The target is an archaeal DUF354 domain-containing protein. Its site is mostly helical, with hydrophobic side chains set among positively charged ones, and the binder is an 85-residue helical minibinder.

Target sequence: MGGLIPTCWVIDHPAHFQLFSPFIRGGHPDDILILTTRSEVQSMFRTREGRIPHRSHFWVDRPVGHEISRLSRFRVSRDRIKKVTKFLRSHPSIQRIIVKGASLELISAKKARIPERVYITDTEVNNIAHRIAKRYATKILLPKSWNNKIYSGFSSDSRVERYSGILPEVYLDIEAGKSARVQAISQIRKEISSSDSSHSKAPVIFHRLIVGGGIHDQKELILYDAWIKNLQVHFVHTKESAIESTDGAWELPIQIAMFDGVLTGSTTTASEAVIHGVPTLLISKAERGFLEEIGQRFPKKLFHWKSSKKEGFDQIIERWLNSIREDINRDMKIYDTRSELEEKIGPFKVLEKWE

Starting binder: MTKEQAKEGLKLLEKVREENGPDAGEDLFFVILVLLVQAEKTGEIDEELEELEDKMFDAYDAEDDEEKEELYEEIKEYLEKVINS

The predicted pose of the binder on its target:
């Protein structure tokens, strides 16, 4: 009679939906969801893949706007706590809440008297969320790569348990990515050849540098775009028609494997690409233990640019492009790190031990 | 906590009270969190500020408006003490 625990899953980001969905599918029939009104999460929920059987769900709004005052953020947070508390109280069979980074729902869970409140985080710099979790969580799950030099507030906390690996290793379908890459490269190169044979063999790079995703402002974005303008590569952006014909937030992590390289400011996108074996240039000042781990495990796959100055940029670009060229020359062996990816780890293996 | 941070904190505290009226106690929770994070960045968290954090969590969990009102005065006094030191 195995102990499935009626659980509330908090989906505050597309990656949380990816991470939790396999476990929701095998979960308790009374499971409920709390989802934020991000366009990508809404799109995922409306697909067949996102219609995971569950008892009930509640959408919480996020503030969007050009100018959001501190008082406005307080009011939105207060209202979110009150609304979620009411929702949780209407589902008294729920015994556990699981969040990744979304700490406000831990407050609501405590108010609703949910006895198990699990906080998952791989992001050291998130001090408000961590202080809330220290008050309200009953279990805290961190990667073994967690860097206490960046944030030490959990270092002596008895609720802490560490999991092996990084979160994309839990949810990425490596075989689907491998299949997508083989088929897509053939098609993309045919389209390039038909328009200009002189560039038919240039690397195809997924380009996702956007303001707010590791890039501070529009001036910085323009600067980086100028620095990369003359590279002998084909840049593909998320909104180009070829990507949109295969798109959907569910498919994006698999579609990343289609490319010879990735250029991004997002630490989530970069870690997904590296786990697929795609050489990735990450432009971000973010410091994360899991980035150090994947950089050490896959030294020819993660190229992390943390500087705001141009000095050294050409050198890291060349190292990144060399890794891409090596993969192309080895007949698409982007999966050289696959044997290391076969170990099944993550926060839910830790939770199984506690149950 | 620096004098500059305390001055900014006092302005925030008073603005919360003026704009939220009877709901100000609910927003004090976030005020103290902001103060703690700011003090943490400069390495100037002291024992009194940590005690205010504990009191705020306790008052917030108890949903006790009288305790929240008393805590507003304690936070204000702390910030004024830092400003005038």
């Amino acid at each position: 009679m195995g102990g499935l625990i009626p659980t509330c899953w908090v989906i505050d980001h597309p990656a949380h939906f990816q991470l939790f969905s396999p476990f929701i599918r095998g979960g308790h029939p009374d499971d409920i969801l709390i989802l934020t009104t991000r366009s990508e999460v809404q799109s995922m929920f409306r697909t067949r893949e996102g219609r995971i059987p569950h008892r009930s769900h509640f959408w919480v709004d996020r503030p969007v706007g050009h100018e959001i005052s501190r008082l406005s953020r307080f009011r939105v947070s207060r209202d979110r706590i009150k609304k979620v508390t009411k929702f949780l109280r209407s589902h008294p069979s729920i015994q556990r809440i699981i969040v990744k980074g979304a700490s406000l729902e831990l407050i609501s869970a405590k108010k609703a008297r949910i006895p198990e409140r699990v906080y998952i985080t791989d992001t050291e710099v998130n001090n408000i969320a961590h202080r809330i979790a220290k008050r309200y969580a009953t279990k805290i799950l961190l990667p073994k790569s967690w860097n206490n030099k960046i944030y030490s507030g959990f270092s002596s906390d008895s609720r802490v348990e560490r999991y092996s690996g990084i979160l994309p290793e839990v949810y990425l379908d490596i075989e689907a990515g491998k299949s997508a890459r083989v088929q897509a490269i053939s098609q993309i190169r045919k389209e390039i050849s038909s328009s200009d044979s002189s560039h038919s063999k240039a690397p195809v790079i997924f380009h996702r540098l956007i303001v707010g995703g590791g890039i501070h402002d529009q001036k910085e974005l323009i600067l980086y775009d100028a620095w990369i303008k003359n590279l002998q590569v084909h840049f593909v952006h998320t909104k180009e028609s070829a990507i949109e014909s295969t798109d959907g937030a569910w498919e994006l992590p698999i579609q990343i494997a289609m490319f010879d390289g990735v250029l991004t400011g997002s630490t989530t996108t970069a870690s997904e690409a590296v786990i697929h074996g795609v050489p990735t240039l990450l432009i971000s000042k973010a410091e994360r233990g899991f980035l150090e781990e994947i950089g050490q495990r896959f030294p020819k796959k993660l190229f992390h640019w943390k500087s705001s100055k141009k000095e050294g940029f050409d050198q890291i670009i060349e190292r990144w492009l060399n890794s891409i060229r090596e993969d192309i020359n080895r007949d698409m062996k982007i999966y050289d790190t696959r044997s290391e990816l076969e170990e099944k780890i993550g926060p839910f293996k830790v939770l199984e031990k506690w149950e | 906590m620096t004098k500059e941070q305390a001055k900014e904190g006092l302005k925030l505290l008073e603005k919360v009270r003026e704009e939220n009226g009877p709901d100000a106690g609910e927003d004090l929770f976030f005020v103290i969190l902001v103060l703690l994070v700011q003090a943490e960045k400069t390495g100037e968290i002291d024992e009194e500020l940590e005690e205010l954090e504990d009191k705020m969590f306790d008052a917030y969990d108890a949903e006790d408006d009288e305790e929240k009102e008393e805590l507003y005065e304690e936070i204000k006094e702390y910030l004024e003490k830092v400003i005038n030191s």

The binder's first helix lies against target Arg70, Leu71 and Phe74. Its second runs from target Phe74 and Arg78 to Asn127 and Arg131, and its third meets target Lys111, Arg131, Arg135 and Tyr136. Every structure and effect on binding described here is computed, not measured. Each design edits the current lead, the best sequence so far, which is initially the starting binder.

## Design 1: Asn20Asp + Phe30Asp

The prediction for Asn20Asp + Phe30Asp is a large loss of affinity. Binder Asn20 has no stable target contact, while Phe30, in helix 2, rests against target Phe74, Ser77 and Arg78. The variant cannot be placed reliably on the target. Trading a well-packed ring for a charge is the likelier cause, though the edits are not separated. Both are dropped.

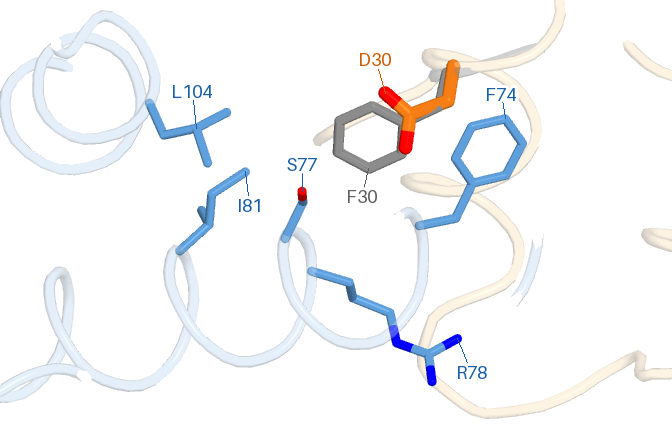
Phe30Asp laid onto the earlier pose, with the old side chain gray, the new one orange, and target residues including Phe74, Ser77 and Arg78 blue. Here and below, any dashes link polar atoms that lie close in one sampled model; a bond that most other predictions lack is treated as absent in the text.

## Design 2: Asn20Ser + Val37Gly

Asn20Ser + Val37Gly is a predicted improvement and becomes the current lead. Ser20, in helix 1, grazes target Leu71. In helix 2, Val37 sits against target Asn127 and Ile128, which Gly37 only brushes. Binder Leu33 and Glu40 gain packing with target Ile128 and Asn127, respectively, while binder Glu19 loses its salt bridge to target Arg75. Removing the valine may let helix 2 settle closer, but neither edit can be credited alone.

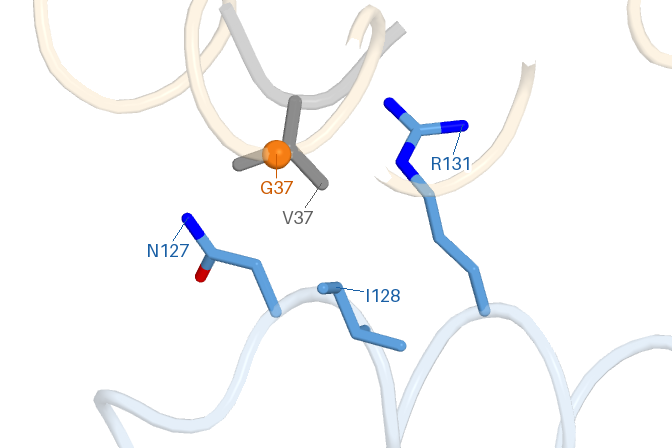
Val37Gly beside target Asn127, Ile128 and Arg131.

## Design 3: Asp61Leu

The Asp61Leu change seems to hurt modelled binding and is not kept. Asp61, in helix 3, forms a salt bridge with target Arg135 and both touches and hydrogen-bonds to target Tyr136. Leucine leans on target Lys111 instead, and binder Val16 loses contact with target Leu71. The new packing probably cannot repay the lost polar bonds.

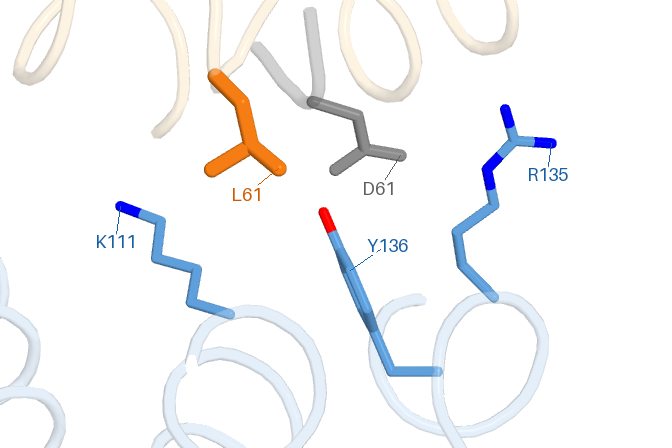
Asp61Leu with target Lys111, Arg135 and Tyr136.

## Design 4: Ile45Leu

Consider Ile45Leu, which leaves predicted binding about the same. Either side chain at this binder loop position only skims target Arg131, so swapping isomers presumably changes little at the interface. The current lead keeps Ile45.

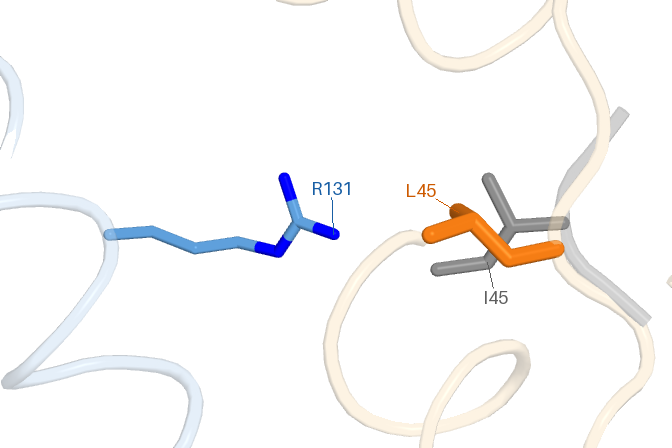
Ile45Leu near target Arg131.

## Design 5: Leu28Ala + Glu40Leu

The mutant Leu28Ala + Glu40Leu is classed as far weaker in predicted affinity and is set aside. Both edits lie in helix 2. Leu40 still touches target Asn127 but lacks glutamate's salt bridge to target Arg131, while position 28 has no lasting target contact before or after. Binder Leu33 loses target Ile132, and binder Tyr60 gains a backbone hydrogen bond with target Lys111. Either the lost charge or altered packing within the binder could be responsible.

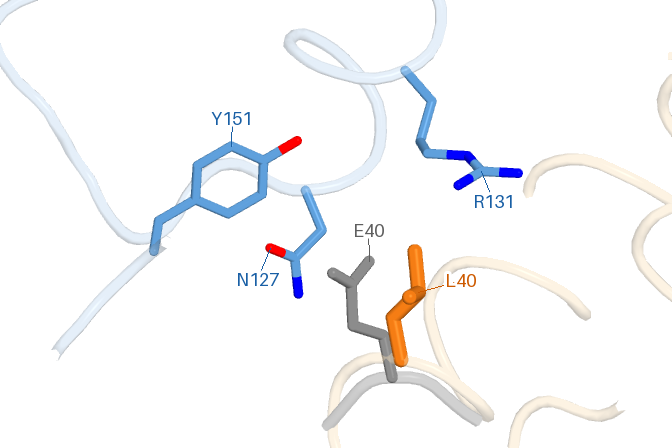
Glu40Leu with target Asn127, Arg131 and Tyr151.

## Design 6: Glu40Gly + Tyr60Phe

Once Glu40Gly + Tyr60Phe is in the sequence, affinity is expected to be about unchanged. Gly40 gives up the salt bridge to target Arg131 and hardly reaches target Asn127. In helix 3, Phe60 retains tyrosine's contact with target Lys111 and adds target Ile107. A loss and a gain may cancel, or both may be small. Neither edit is kept.

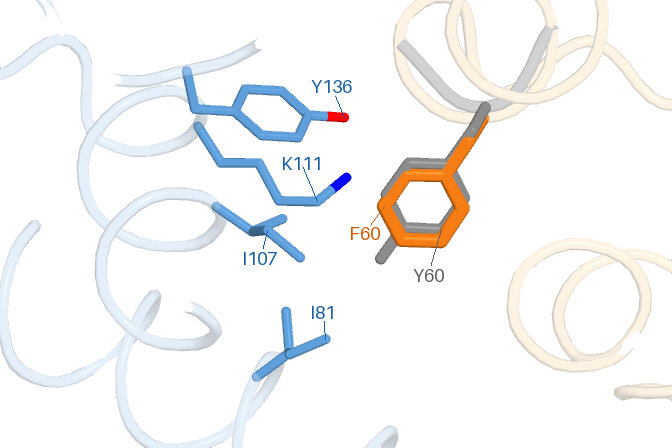
Tyr60Phe among target Ile81, Ile107, Lys111 and Tyr136.

## Design 7: Asp27Asn

The prediction for Asp27Asn is sharply reduced affinity. Asp27, in helix 2, lies against target Phe74 and forms a salt bridge with target Arg78. With asparagine, no dependable bound arrangement emerges. Because the amide is similar in size but neutral, the charge is probably what matters. Asp27 stays.

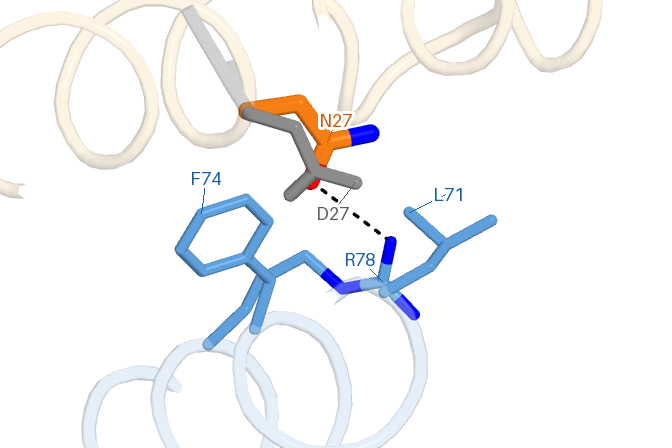
Asp27Asn with target Leu71, Phe74 and Arg78.

## Design 8: Phe30Lys

Phe30Lys is likely a major setback for modelled binding and is discarded. The ring that nestles against target Phe74, Ser77 and Arg78 is gone, and the binder's placement becomes uncertain. Together with design 1, this suggests that the position suits a large hydrophobic group more than a charge of either sign.

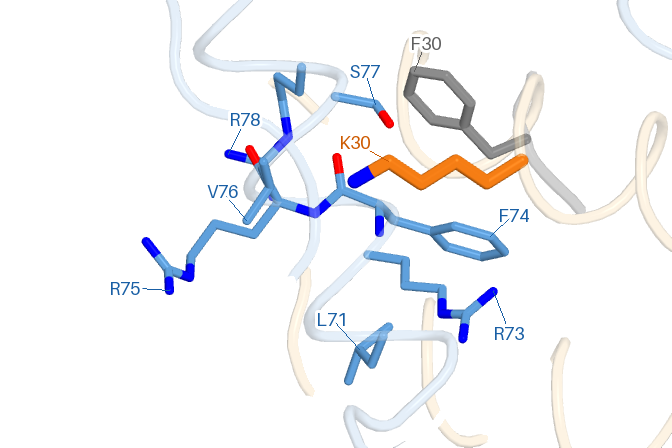
Phe30Lys laid onto the earlier pose, near target Phe74, Ser77 and Arg78.

## Design 9: Asp54Ser

The Asp54Ser change seems to help predicted binding and joins the current lead. Neither aspartate nor serine at this helix 3 position makes a persistent contact with the target, so the contacts do not explain the gain.

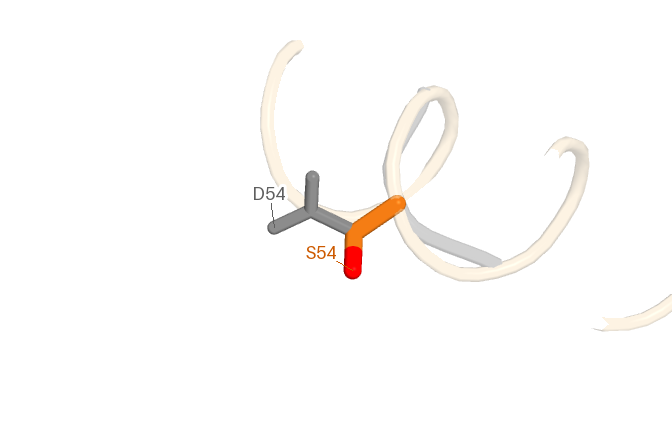
Asp54Ser, with no target residue close enough to be drawn.

## Design 10: Lys15Gln

Consider Lys15Gln, which tends to leave computed binding alone. Both side chains reach from helix 1 to target Leu71, a contact that probably uses their methylene groups and needs no charge. Binder Val31 loses contact with target Phe74 at no evident cost. The current lead retains Lys15.

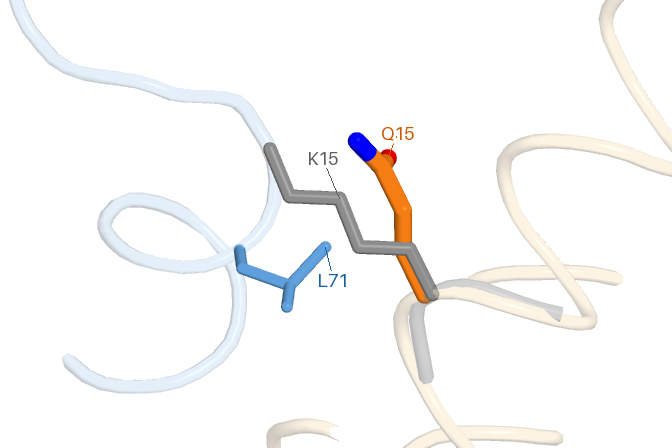
Lys15Gln beside target Leu71.

## Design 11: Leu36Trp

The mutant Leu36Trp is classed as strongly affinity-reducing in the prediction and is rejected. Leu36, in helix 2, lies against target Arg131, whereas the tryptophan variant yields no trustworthy complex. The bulky indole may simply not fit beside that arginine.

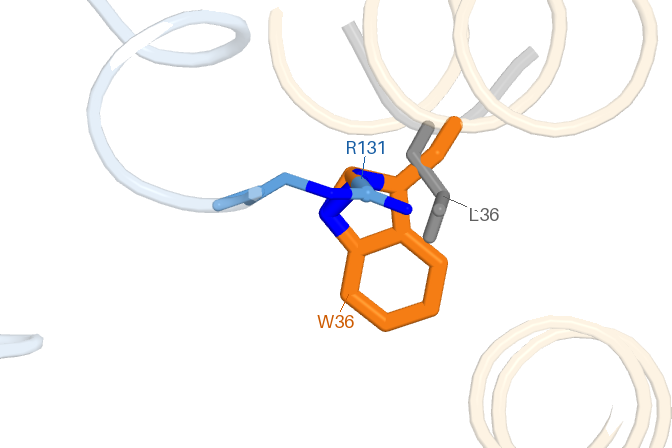
Leu36Trp beside target Arg131.

## Design 12: Asp27Pro + Glu40Arg

Once Asp27Pro + Glu40Arg is in place, expected affinity is far lower. The edits remove the acids that pair with target Arg78 and Arg131, and the binding geometry is left unresolved. Proline may also distort helix 2, and binder Arg40 could repel target Arg131. Design 7 suggests that losing Asp27 could be enough by itself. Neither edit goes forward.

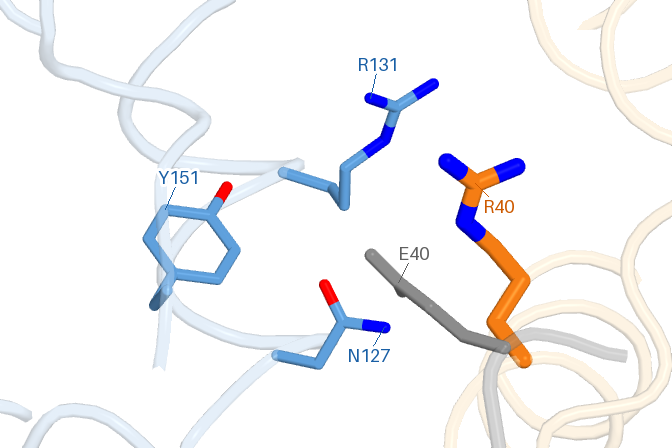
Glu40Arg with target Asn127, Arg131 and Tyr151.

## Design 13: Glu40Leu

The prediction for Glu40Leu alone is roughly affinity-neutral, and the current lead stands. Leucine stays against target Asn127 but loses the hydrogen bond to it and the salt bridge to target Arg131. Binder Leu36 also loses contact with that arginine. The polar bonds of Glu40 thus appear dispensable here. This points to Leu28Ala, alone or in combination, as the problem in design 5, although that design also lacks Asp54Ser.

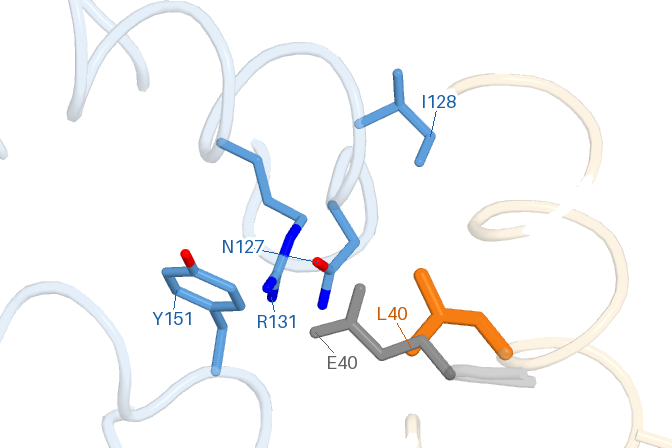
Glu40Leu with target Asn127, Ile128, Arg131 and Tyr151.

## Design 14: Leu36Thr

Leu36Thr is likely an improvement in modelled affinity and is carried into the current lead. Threonine preserves leucine's packing against target Arg131 and adds a hydrogen bond to it. Binder Glu40 gains packing with target Arg131 and Tyr151, and binder Lys41 with target Val125, while binder Asp23 loses a salt bridge to target Lys82. A small polar side chain may let this part of helix 2 sit more snugly, which would also fit the result with tryptophan.

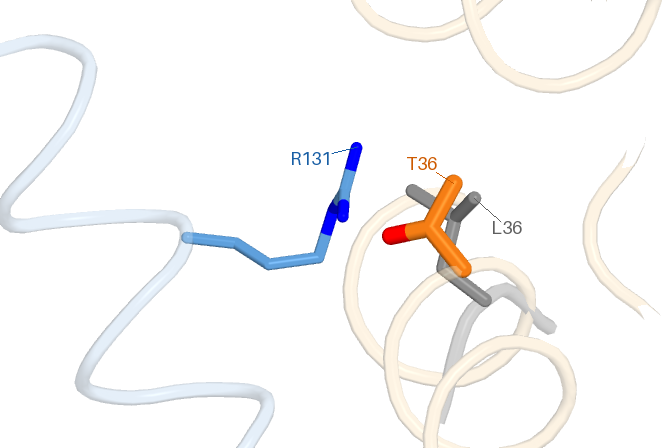
Leu36Thr beside target Arg131.

## Design 15: Asp23Glu

The Asp23Glu change seems to do little to predicted binding and is not adopted. Asp23, in a binder loop, touches target Arg78 and forms a salt bridge with it. The longer glutamate still touches Arg78 but pairs with target Lys82, apparently an even trade.

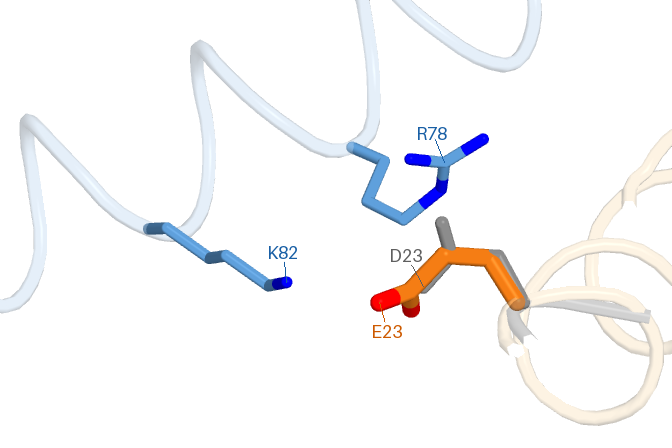
Asp23Glu with target Arg78 and Lys82.

## Design 16: Phe29Leu + Glu53Lys

Consider Phe29Leu + Glu53Lys, which greatly worsens computed binding. In helix 2, Leu29 loses phenylalanine's contact with target Ile107. In helix 3, Lys53 replaces a salt bridge to target Arg131 with a positive charge close to it. Binder Glu40 and Lys41 lose their packing with target Tyr151 and Val125, though binder Asp23 regains its bridge to target Lys82. Repulsion and lost packing may both contribute, and both edits are dropped.

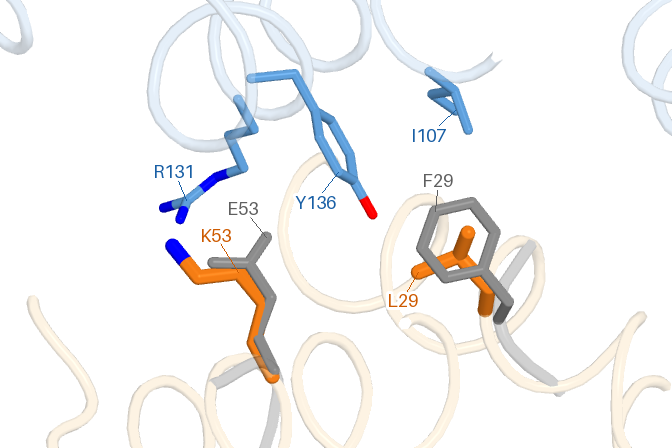
Phe29Leu + Glu53Lys with target Ile107, Arg131 and Tyr136.

## The best design and what the target favors

Design 14 is the best overall. It carries Asn20Ser + Leu36Thr + Val37Gly + Asp54Ser and is predicted to bind far better than the start, with a confidently modelled interface.

Final binder: MTKEQAKEGLKLLEKVREESGPDAGEDLFFVILVLTGQAEKTGEIDEELEELESKMFDAYDAEDDEEKEELYEEIKEYLEKVINS

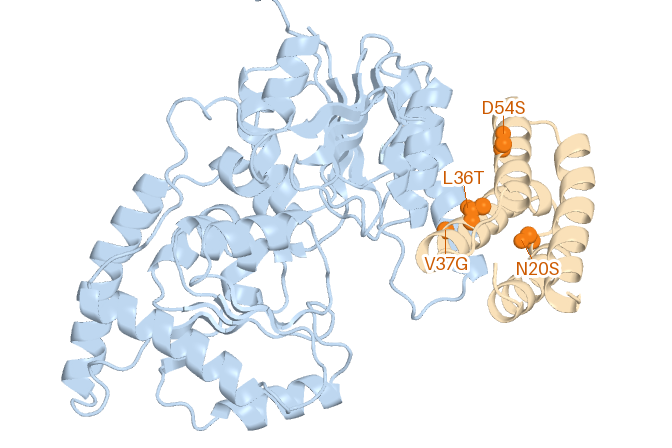
The final complex, with the target pale blue, the binder pale orange, and side chains that differ from the start as orange spheres.

The predictions favor a binder that covers the target's hydrophobic residues and offers acids to the arginines around them. The clearest preferences are an aromatic ring at binder position 30, against target Phe74, Ser77, Arg78 and Ile81, and aspartates at binder positions 27 and 61, paired with target Arg78 and Arg135. Binder Phe29 and Glu53 also look worth keeping, though they are only tested together, as does Leu28 on indirect evidence.

Near target Asn127, Ile128 and Arg131, the predictions favor small side chains: a hydrogen-bonding threonine at binder position 36, and glycine at 37, tested only alongside Ser20. Serine is also preferred to aspartate at binder position 54, for no visible reason. Binder positions 15, 23 and 45 tolerate the modest swaps tried, and position 40 can do without its charge.

The changes to avoid, by these predictions, are a charge at binder position 30, loss of the acid at 27 or 61, a very bulky residue at 36, and probably a positive charge facing target Arg131.